The target was a DUF1934 domain-containing protein from Bacillus aquiflavi, or possibly just one domain of it. The site lay across several of its β-strands and the adjoining loops, where aromatic and aliphatic side chains mixed with polar and charged ones.

Target sequence: MSNRSAEQMPVKIKIKTTIWNEEGKNTAEFITFGKYIKKENTAFLQYDEVQEQGKINTIVKLSNNKLFIMRSGAVKMKLLFRQDKQLSGLYDTPYGKLTMTTLTKRLDYFHDMQKSVGNIELLYDLNVQGSRAGTYHLLITYTEVLK

Starting minibinder, 85 residues: MSGLSKEELKEFLEDMDKYYPYYEEKIKNMSNEEIKKLFEKILKNEEDVSDNFKMAIKIVLGFEGGHYKYQLQLLYKVVKKMASE

Here is the predicted structure of the unmutated complex.
């Protein structure tokens, strides 16, 4: 009998975010290292960022055509995404909670098991406390890191 | 927004009003990486700002996407709207 344990692999992660708002278009990109984890029908991408305020842990969870992003550190952010749905999120700070809303226009996920690469694409409108933050395009690409 | 008193929100806005115009102009032509480095200096107490403004910077650094100039602007807009209620 084979074991049904979670599969996980170390990955190099490239994250490209483009924002369109009343100020125009802005693109930012960073590269980090983390883990890809597959448990049954759920995939996770997990990575850390080290900043002056301490470490921020990010978890991206994909399950059943939904995507969940949680960022945890000095602050905690939870965003939920589902194609064509407006969903509520939360940004929890020591100064209180900011209510966020996402309206997901595009959510695509691809994972190539043979090449050990994958990508996640999100296009969504974001509001914070009822104010339009903009339209966000998030492209996350990951590739297995070899020993 | 739950968790903040009216007085706390007013104080937060007062500090944002004090510091934001200076930093908006200072970062206007900076790259995102330069802005991140400046924000890190603020958190190391290498800039003369209040604890409320340092917290604003921590909040900005926590937003997904790393668009620090825009995210600081957004936070200020949100705080002004909340304080005007």
């Amino acid at each position: 009998m084979s074991n049904r344990s979670a599969e996980q692999m170390p990955v190099k992660i490239k994250i490209k975010t483009t924002i369109w708002n009343e100020e125009g278009k802005n693109t930012a990109e960073f590269i980090t290292f983390g883990k890809y984890i597959k448990k049954e029908n759920t995939a996770f991408l997990q990575y850390d960022e080290v900043q002056e305020q301490g470490k921020i842990n990010t978890i991206v969870k994909l399950s059943n055509n939904k995507l969940f992003i949680m960022r945890s550190g000095a602050v905690k952010m939870k965003l939920l995404f589902r194609q064509d749905k407006q969903l509520s999120g939360l940004y929890d700070t020591p100064y209180g909670k900011l209510t966020m809303t996402t309206l997901t226009k595009r959510l695509d996920y691809f994972h190539d098991m043979q090449k050990s690469v994958g990508n996640i694409e999100l296009l969504y409108d974001l509001n914070v406390q009822g104010s339009r933050a903009g339209t966000y395009h998030l492209l996350i690409t990951y590739t297995e890191v070899l020993k | 927004m739950s968790g903040l008193s009216k007085e706390e929100l007013k104080e937060f806005l007062e500090d944002m009003d004090k510091y934001y115009p200076y930093y908006e102009e200072k970062i206007k032509n900076m790259s995102n990486e330069e802005i991140k480095k400046l924000f890190e200096k603020i958190l190391k107490n290498e800039e003369d700002v209040s604890d409320n403004f340092k917290m604003a910077i921590k909040i900005v650094l926590g937003f997904e996407g790393g668009h620090y100039k825009y995210q600081l602007q957004l936070l200020y807009k949100v705080v002004k709207k909340m304080a005007s209620e």

Nothing was measured in a lab: every structure was predicted, and every outcome was judged from the computed interface.

In the starting model, the binder's Leu4, Phe12, Asn52 and Met55 gathered around target Tyr95, while its Ile59 and Phe63 lay against target Tyr91. Binder His67 sat on the strands carrying target Thr17 and Asn26. Helix 2 of the binder reached target Glu52, and helix 4 ran along target Val128 through Ala133. Each trial was made on the best design so far, which I call the baseline.

The first trial changed binder Tyr70 to Leu and Val78 to Pro, both in helix 4. With these adopted, the target was predicted to be held about equally tightly. Tyr70 had only grazed target Asn21, whereas the leucine rested on target Ile19. The proline kept the valine's contact with target Val128 but not with Gln129. The pose also shifted, giving binder Ile59 and Phe63 new partners while helix 2 lost its contacts with target Glu52. Gains and losses may have cancelled, and neither change was kept.

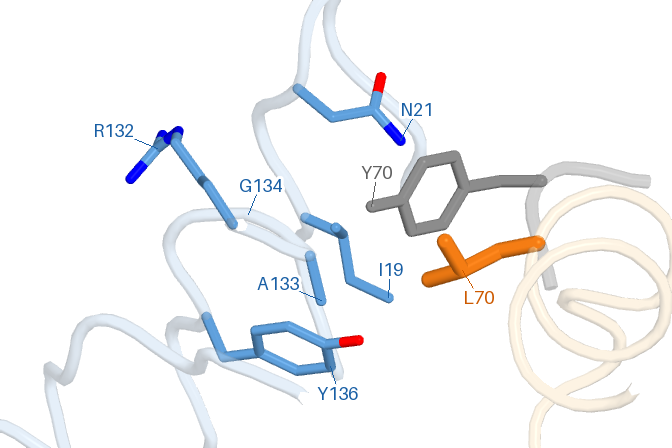
Binder Tyr70 to Leu, with the old side chain in gray, the new one in orange, and target residues including Ile19, Asn21 and Ala133 in blue. Here and below, any dashes link polar atoms that lie close in one sampled model; the text follows the consensus of the predictions, so the two can differ.

The second trial changed binder Gly62 to Asn in helix 3. As long as this was included, the binder was expected to track the baseline closely. The backbone hydrogen bond to target Arg71 survived, and the new side chain reached target Ile56 and Val75, but neighbouring binder Phe63 came away from target Met100. There seemed to be room for a side chain here, without much advantage, so the glycine stayed.

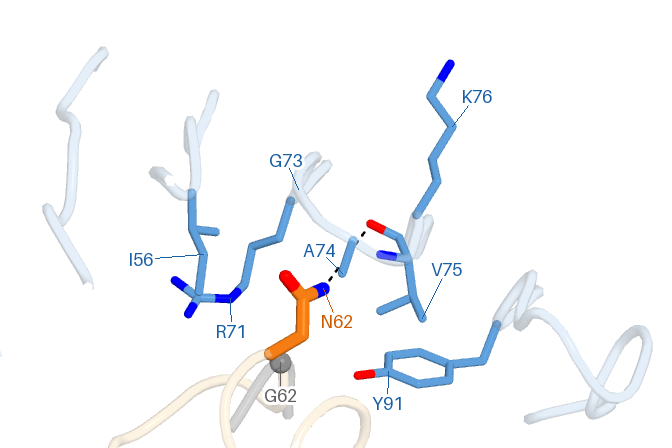
Binder Gly62 to Asn, shown with target Ile56, Arg71, Val75 and Tyr91.

In the third trial, Leu4 to Ile was made in the binder's N-terminal loop, and the predicted outcome was essentially no change in binding. Both isomers leaned on target Tyr95, and elsewhere binder Met82 picked up target Leu98. The tyrosine ring apparently accepted either branching pattern. Leu4 was retained.

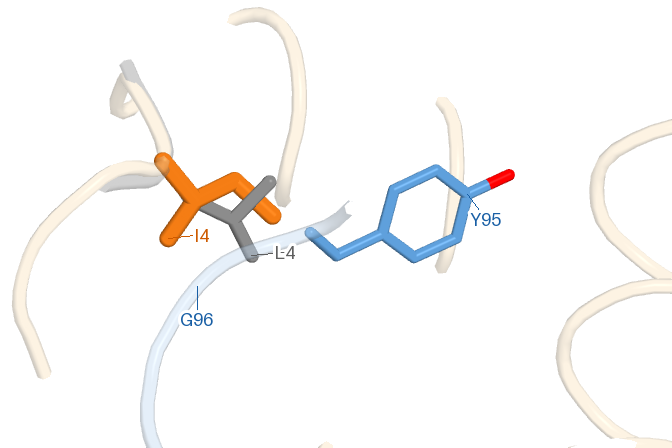
Binder Leu4 to Ile beside target Tyr95 and Gly96.

The fourth trial changed Met1 to Leu at the binder's N-terminus. With it in place, the model had the target held more tightly. Methionine had simply rested on target Leu98. Leucine touched both Leu98 and Tyr95, and its backbone formed hydrogen bonds with the backbone of target Tyr95, Gly96 and Lys97. The next residues followed, with binder Ser2 bonding to the main chain of target Lys97 and binder Gly3 to that of Tyr95. My reading is that leucine seated the terminus where it could pair with the exposed backbone of this target loop. The change was carried forward.

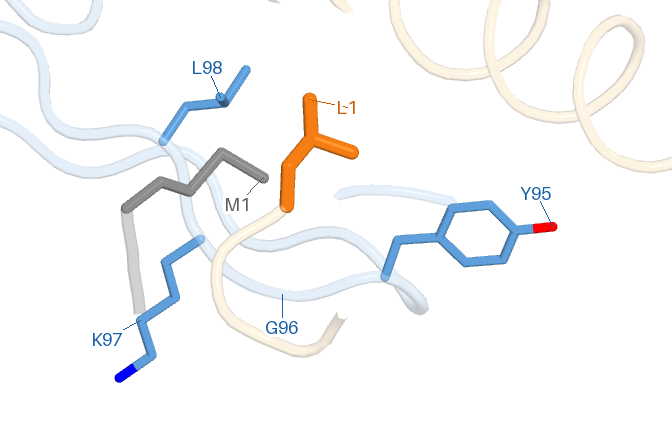
Binder Met1 to Leu, with the old binder laid onto the new pose, beside target Tyr95, Gly96, Lys97 and Leu98.

The fifth trial changed binder Tyr70 to Gln in helix 4. So long as it carried this, the binder was predicted to outbind the baseline by a wide margin. Where the tyrosine had hardly reached target Asn21, glutamine settled against target Asn26. Further off, binder Lys36 formed a salt bridge with target Glu49, binder Leu43 met target Glu52, and the backbone of binder Lys58 bonded to target Gln53, although binder Glu64 left target Met77. A slim, polar amide may suit the Asn26 surface better than a ring does. Removing the ring may not be enough, since leucine had brought no gain, though the proline in that trial clouded the comparison. Gln70 joined the baseline.

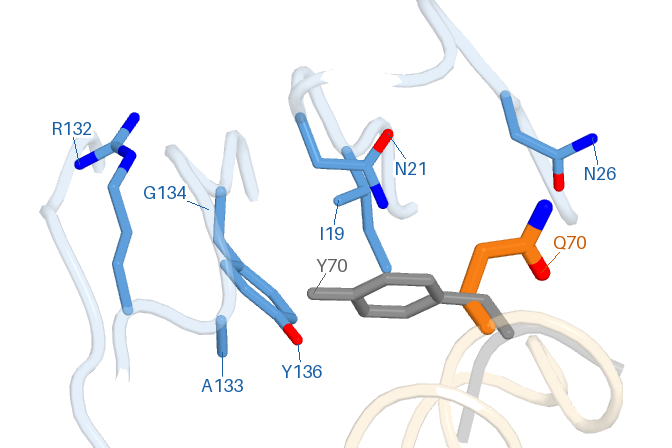
Binder Tyr70 to Gln among target Ile19, Asn21, Asn26 and Ala133.

The sixth trial made two changes to the binder, Leu1 to Trp at the terminus and Ile59 to Trp in helix 3. The outcome was a decline in predicted binding. Trp1 still touched target Leu98, but the hydrogen bonds from the binder's first three residues to the target loop disappeared. Trp59 kept its backbone bond and packing with target Tyr91 while trading target Thr93 for Leu98. The indoles were probably too bulky to let the terminus lie along the loop, although their effects could not be separated. Both were dropped.

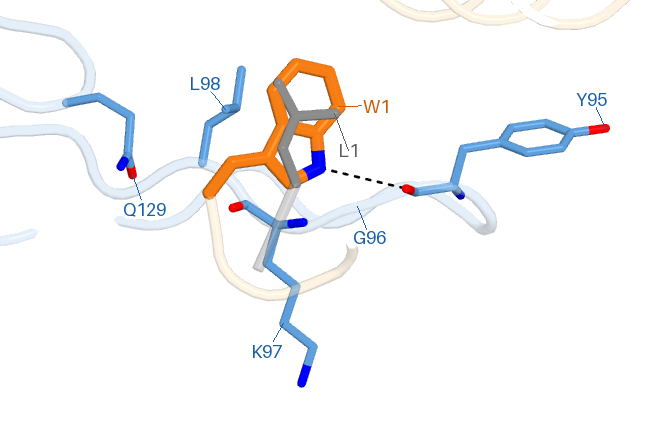
Binder Leu1 to Trp, shown with target Tyr95 through Leu98 and Gln129.

The seventh trial changed Ser2 to Asp in the binder's N-terminal loop. With aspartate there, the modelled hold on the target was about the same. It preserved the hydrogen bond to the backbone of target Lys97 and added some packing against that residue. No salt bridge appeared despite the opposite charges, which may be why the swap mattered so little. The baseline kept Ser2.

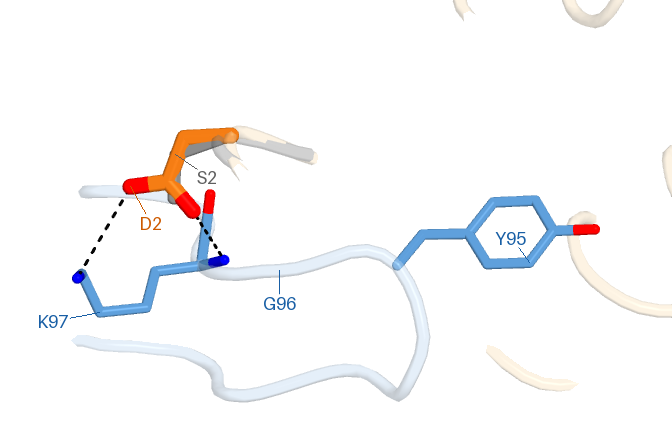
Binder Ser2 to Asp next to target Tyr95, Gly96 and Lys97.

The eighth trial combined Met55 to Gln in binder helix 3 with Leu74 to Tyr in helix 4. With both included, the binder was expected to fall far short of the baseline. Gln55 lay on target Pro94 and Tyr95 as methionine had, but now offered a polar amide to those rings. Tyr74 retained target Val128 and Ala133, added Arg132, and bonded to the backbone of Val128 and Ser131. Meanwhile, binder Leu1 lost its bond to target Lys97, and helix 2 lost contacts with target Glu49 and Glu52. Burying the amide, accommodating the larger ring, or both could have been responsible. Neither change was kept.

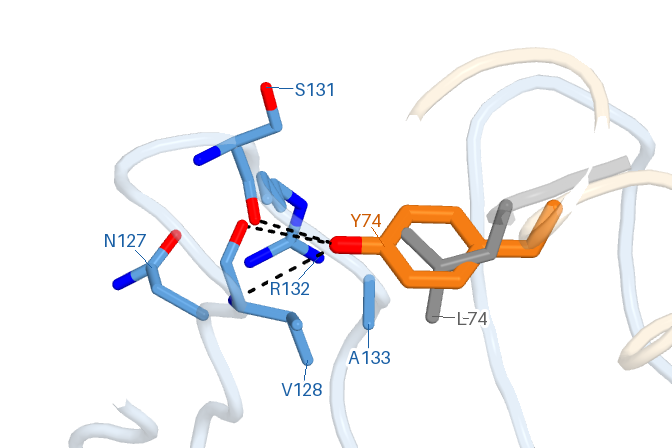
Binder Leu74 to Tyr with target Val128, Ser131, Arg132 and Ala133.

In the ninth trial the binder's N-terminal loop received Leu1 to Val and Leu4 to Ile. Computed binding declined steeply. Valine only brushed target Lys97, giving up the packing on Tyr95 and Leu98, and the hydrogen bonds of binder residues 1 to 3 went too. Ile4 still lay on target Tyr95. Because Leu4 to Ile alone had been neutral, albeit on an earlier baseline, valine was the likelier cause. Its short, β-branched side chain presumably could not reach the surface that leucine used. The pair was discarded.

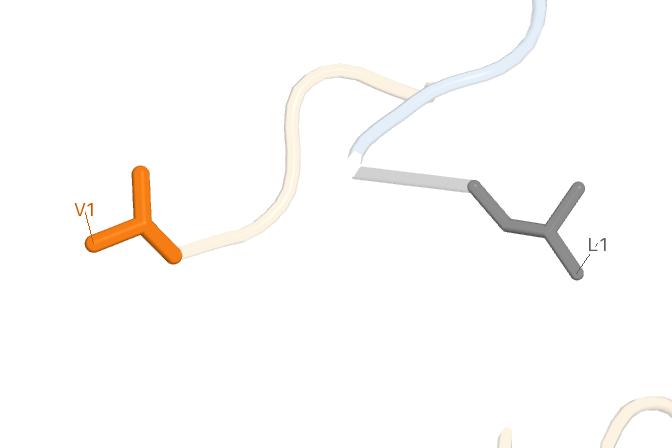
Binder Leu1 to Val, with the old binder laid onto the new pose and no target residue near enough to be drawn.

The tenth trial changed Lys44 to Pro in binder helix 2. With proline adopted, the target was predicted to be held far more weakly. Lysine had lain against target Glu52, whereas proline scarcely reached target Gln53. The contacts of binder Lys36, Leu43 and Lys58 with target Glu49, Glu52 and Gln53, respectively, also went. Proline lacks the amide hydrogen that a helix normally uses, so it may have distorted this stretch as well as removing a positive charge beside an acidic loop. Lys44 stayed.

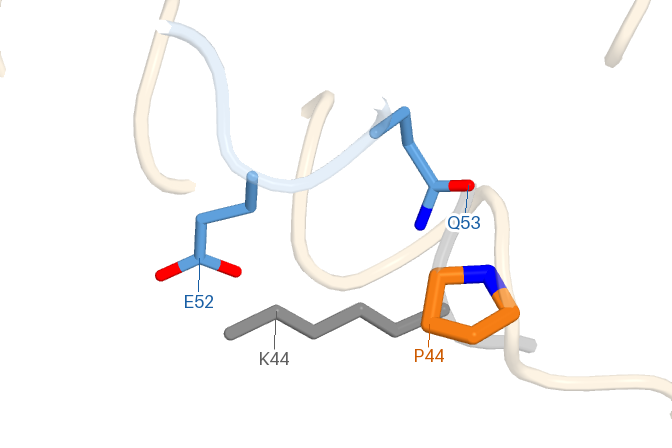
Binder Lys44 to Pro beside target Glu52 and Gln53.

The eleventh trial changed the same binder residue, Lys44, to Ile. As long as isoleucine was present, the binder was expected to underperform the baseline. It leaned on target Gln53 instead of Glu52, binder Glu40 and Leu43 also parted from Glu52, and the salt bridge to target Glu49 broke. Since isoleucine has a normal backbone amide, the two trials together suggested that lysine's long, positive side chain was itself useful. The change was rejected.

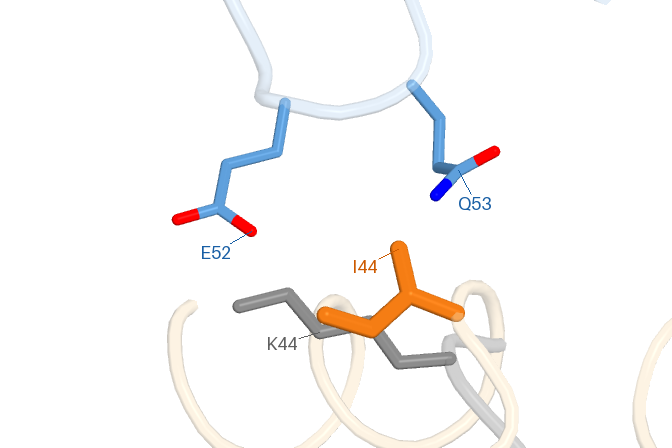
Binder Lys44 to Ile, shown with target Glu52 and Gln53.

The twelfth trial changed binder Leu1 to Met, restoring the original terminus, and the modelled outcome was a decline in binding. Methionine touched both target Tyr95 and Leu98 but made none of leucine's backbone hydrogen bonds, and binder Leu43, Lys58 and Leu74 lost contacts further away. This supported the idea that hydrophobic contact alone was insufficient here, and that side-chain shape helped position the main chain. Leu1 remained.

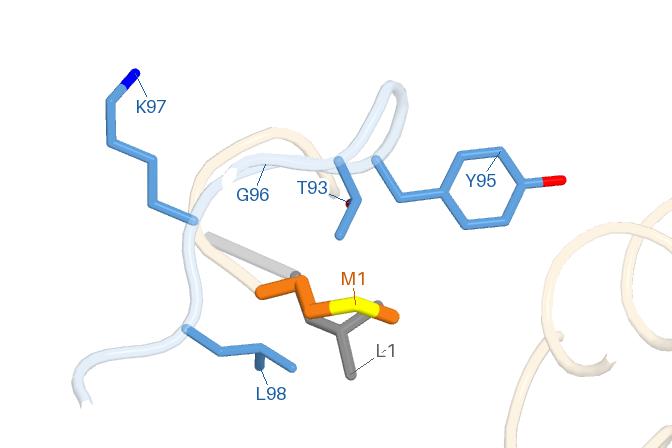
Binder Leu1 to Met with target Thr93 and Tyr95 through Leu98.

The thirteenth trial changed Ile59 to Tyr in binder helix 3. With that substitution, the predicted grip on the target was weaker. Tyrosine kept the contacts with target Tyr91 and Thr93, extended to Tyr95 and Leu98, and bonded to the backbone of Tyr95 and Gly96. However, binder Leu1 and Gly3 each lost a backbone bond to that loop, and binder Leu4 left Tyr95. The ring appeared to compete with the binder's own N-terminus for the same surface, as tryptophan may have done earlier. Ile59 was retained.

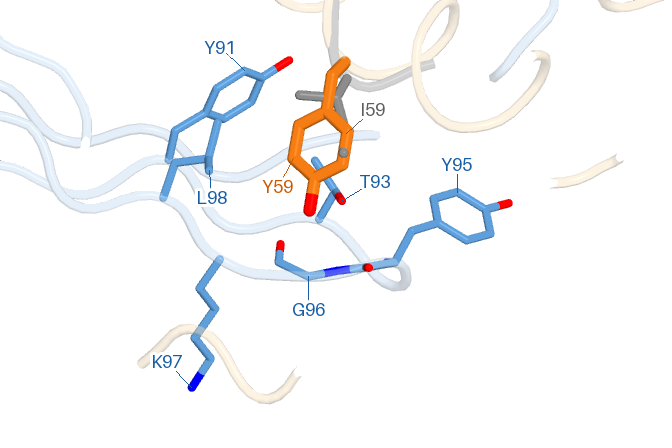
Binder Ile59 to Tyr among target Tyr91, Thr93, Tyr95, Gly96 and Leu98.

The fourteenth trial changed Glu40 to Gly in binder helix 2. While it carried glycine, the binder was computed to trail the baseline. The glutamate had sat close to the like charge of target Glu52, but it had also packed against target Gln51 and Glu52 and bonded to the latter's backbone. Glycine made only glancing contact with this loop, and binder Leu43 and Lys58 let go of it too. Lost packing and glycine's poor helix propensity probably outweighed any relief from repulsion. Glu40 stayed.

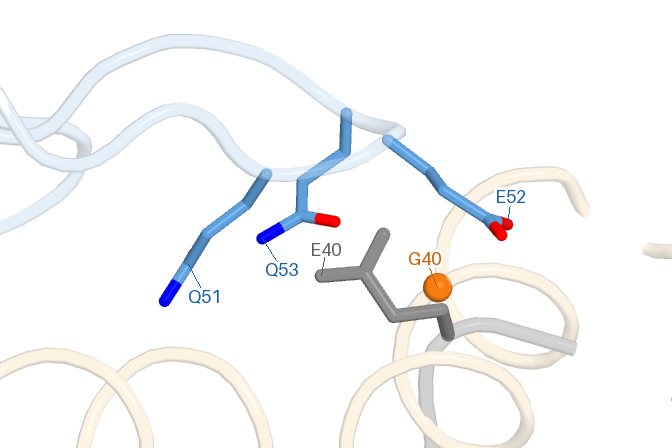
Binder Glu40 to Gly next to target Gln51, Glu52 and Gln53.

The fifteenth trial brought two changes to the binder, Glu64 to Pro in the loop after helix 3 and Lys69 to Arg in helix 4. The outcome was an improvement in predicted binding. Glu64 had rested on target Arg71, whereas proline lay on target Met77. Lys69 had had no steady partner, and arginine only skimmed target Glu23. Binder Asn32 gained a hydrogen bond to target Asn26, binder Gln70 reached target Ile19, and binder Glu40 no longer crowded the charge of target Glu52. The salt bridge to target Glu49 and the bond from binder Leu1 to target Lys97 were lost. Proline may have stiffened the loop while giving methionine a nonpolar partner, but neither change was tested alone. Both were carried forward.

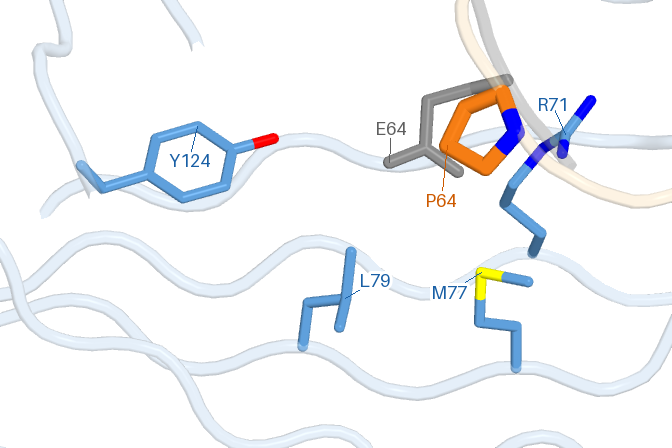
Binder Glu64 to Pro with target Arg71, Met77, Leu79 and Tyr124.

The sixteenth trial changed Leu74 to Phe in binder helix 4. With it adopted, the target was expected to be held more weakly. The ring kept target Val128 and Ala133 and added Ser131 and Arg132. Yet binder His67 lost its bond to the backbone of target Thr17, and binder Gln70 and Val78 came off target Ile19 and Val128, respectively. A larger side chain may have wedged its neighbours away, which would also fit the earlier result involving tyrosine. Leu74 was kept.

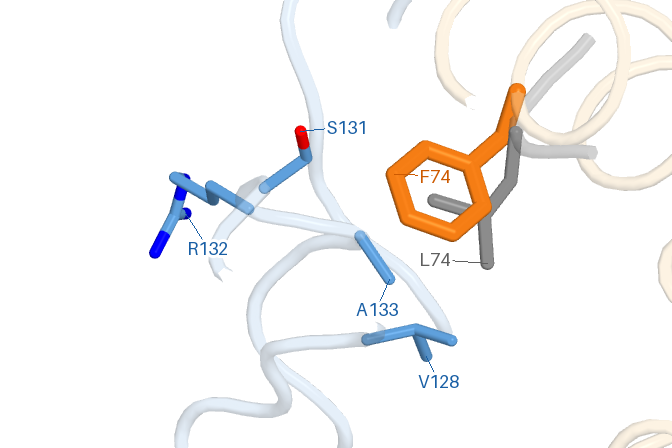
Binder Leu74 to Phe beside target Val128, Ser131, Arg132 and Ala133.

The best design was therefore that of the fifteenth trial, carrying Met1 to Leu, Glu64 to Pro, Lys69 to Arg and Tyr70 to Gln. It was predicted to bind far better than the starting design, and its interface was modelled with confidence.

Final sequence: LSGLSKEELKEFLEDMDKYYPYYEEKIKNMSNEEIKKLFEKILKNEEDVSDNFKMAIKIVLGFPGGHYRQQLQLLYKVVKKMASE

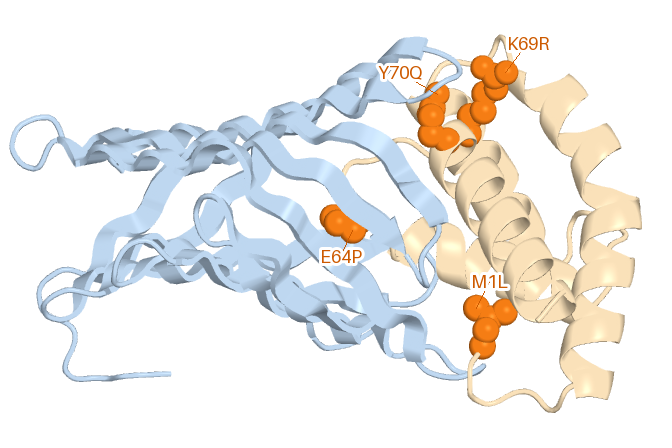
The whole final complex, with the target in pale blue, the binder in pale orange, and side chains that differ from the start as orange spheres.

The predictions favored a binder whose N-terminal backbone paired with the target's Tyr95 loop, led by leucine at position 1 in preference to methionine and, probably, valine or tryptophan. Around target Tyr91 and Tyr95 they favored nonpolar binder side chains: leucine or isoleucine at 4, methionine at 55 and a compact isoleucine at 59. Binder Phe12, Phe63 and His67 also carried the interface but were never varied. Near target Asn26 the preference was for glutamine at binder position 70, with a further gain from Pro64 and Arg69 together. The target's Glu52 loop was best served by binder Glu40 and Lys44, and its Val128 and Ala133 by binder Leu74. The models argued against aromatic rings at binder positions 59 and 74, glycine at 40, and proline or isoleucine at 44. Extra contacts at one residue did not improve predicted binding when they came at the expense of those its neighbours already made.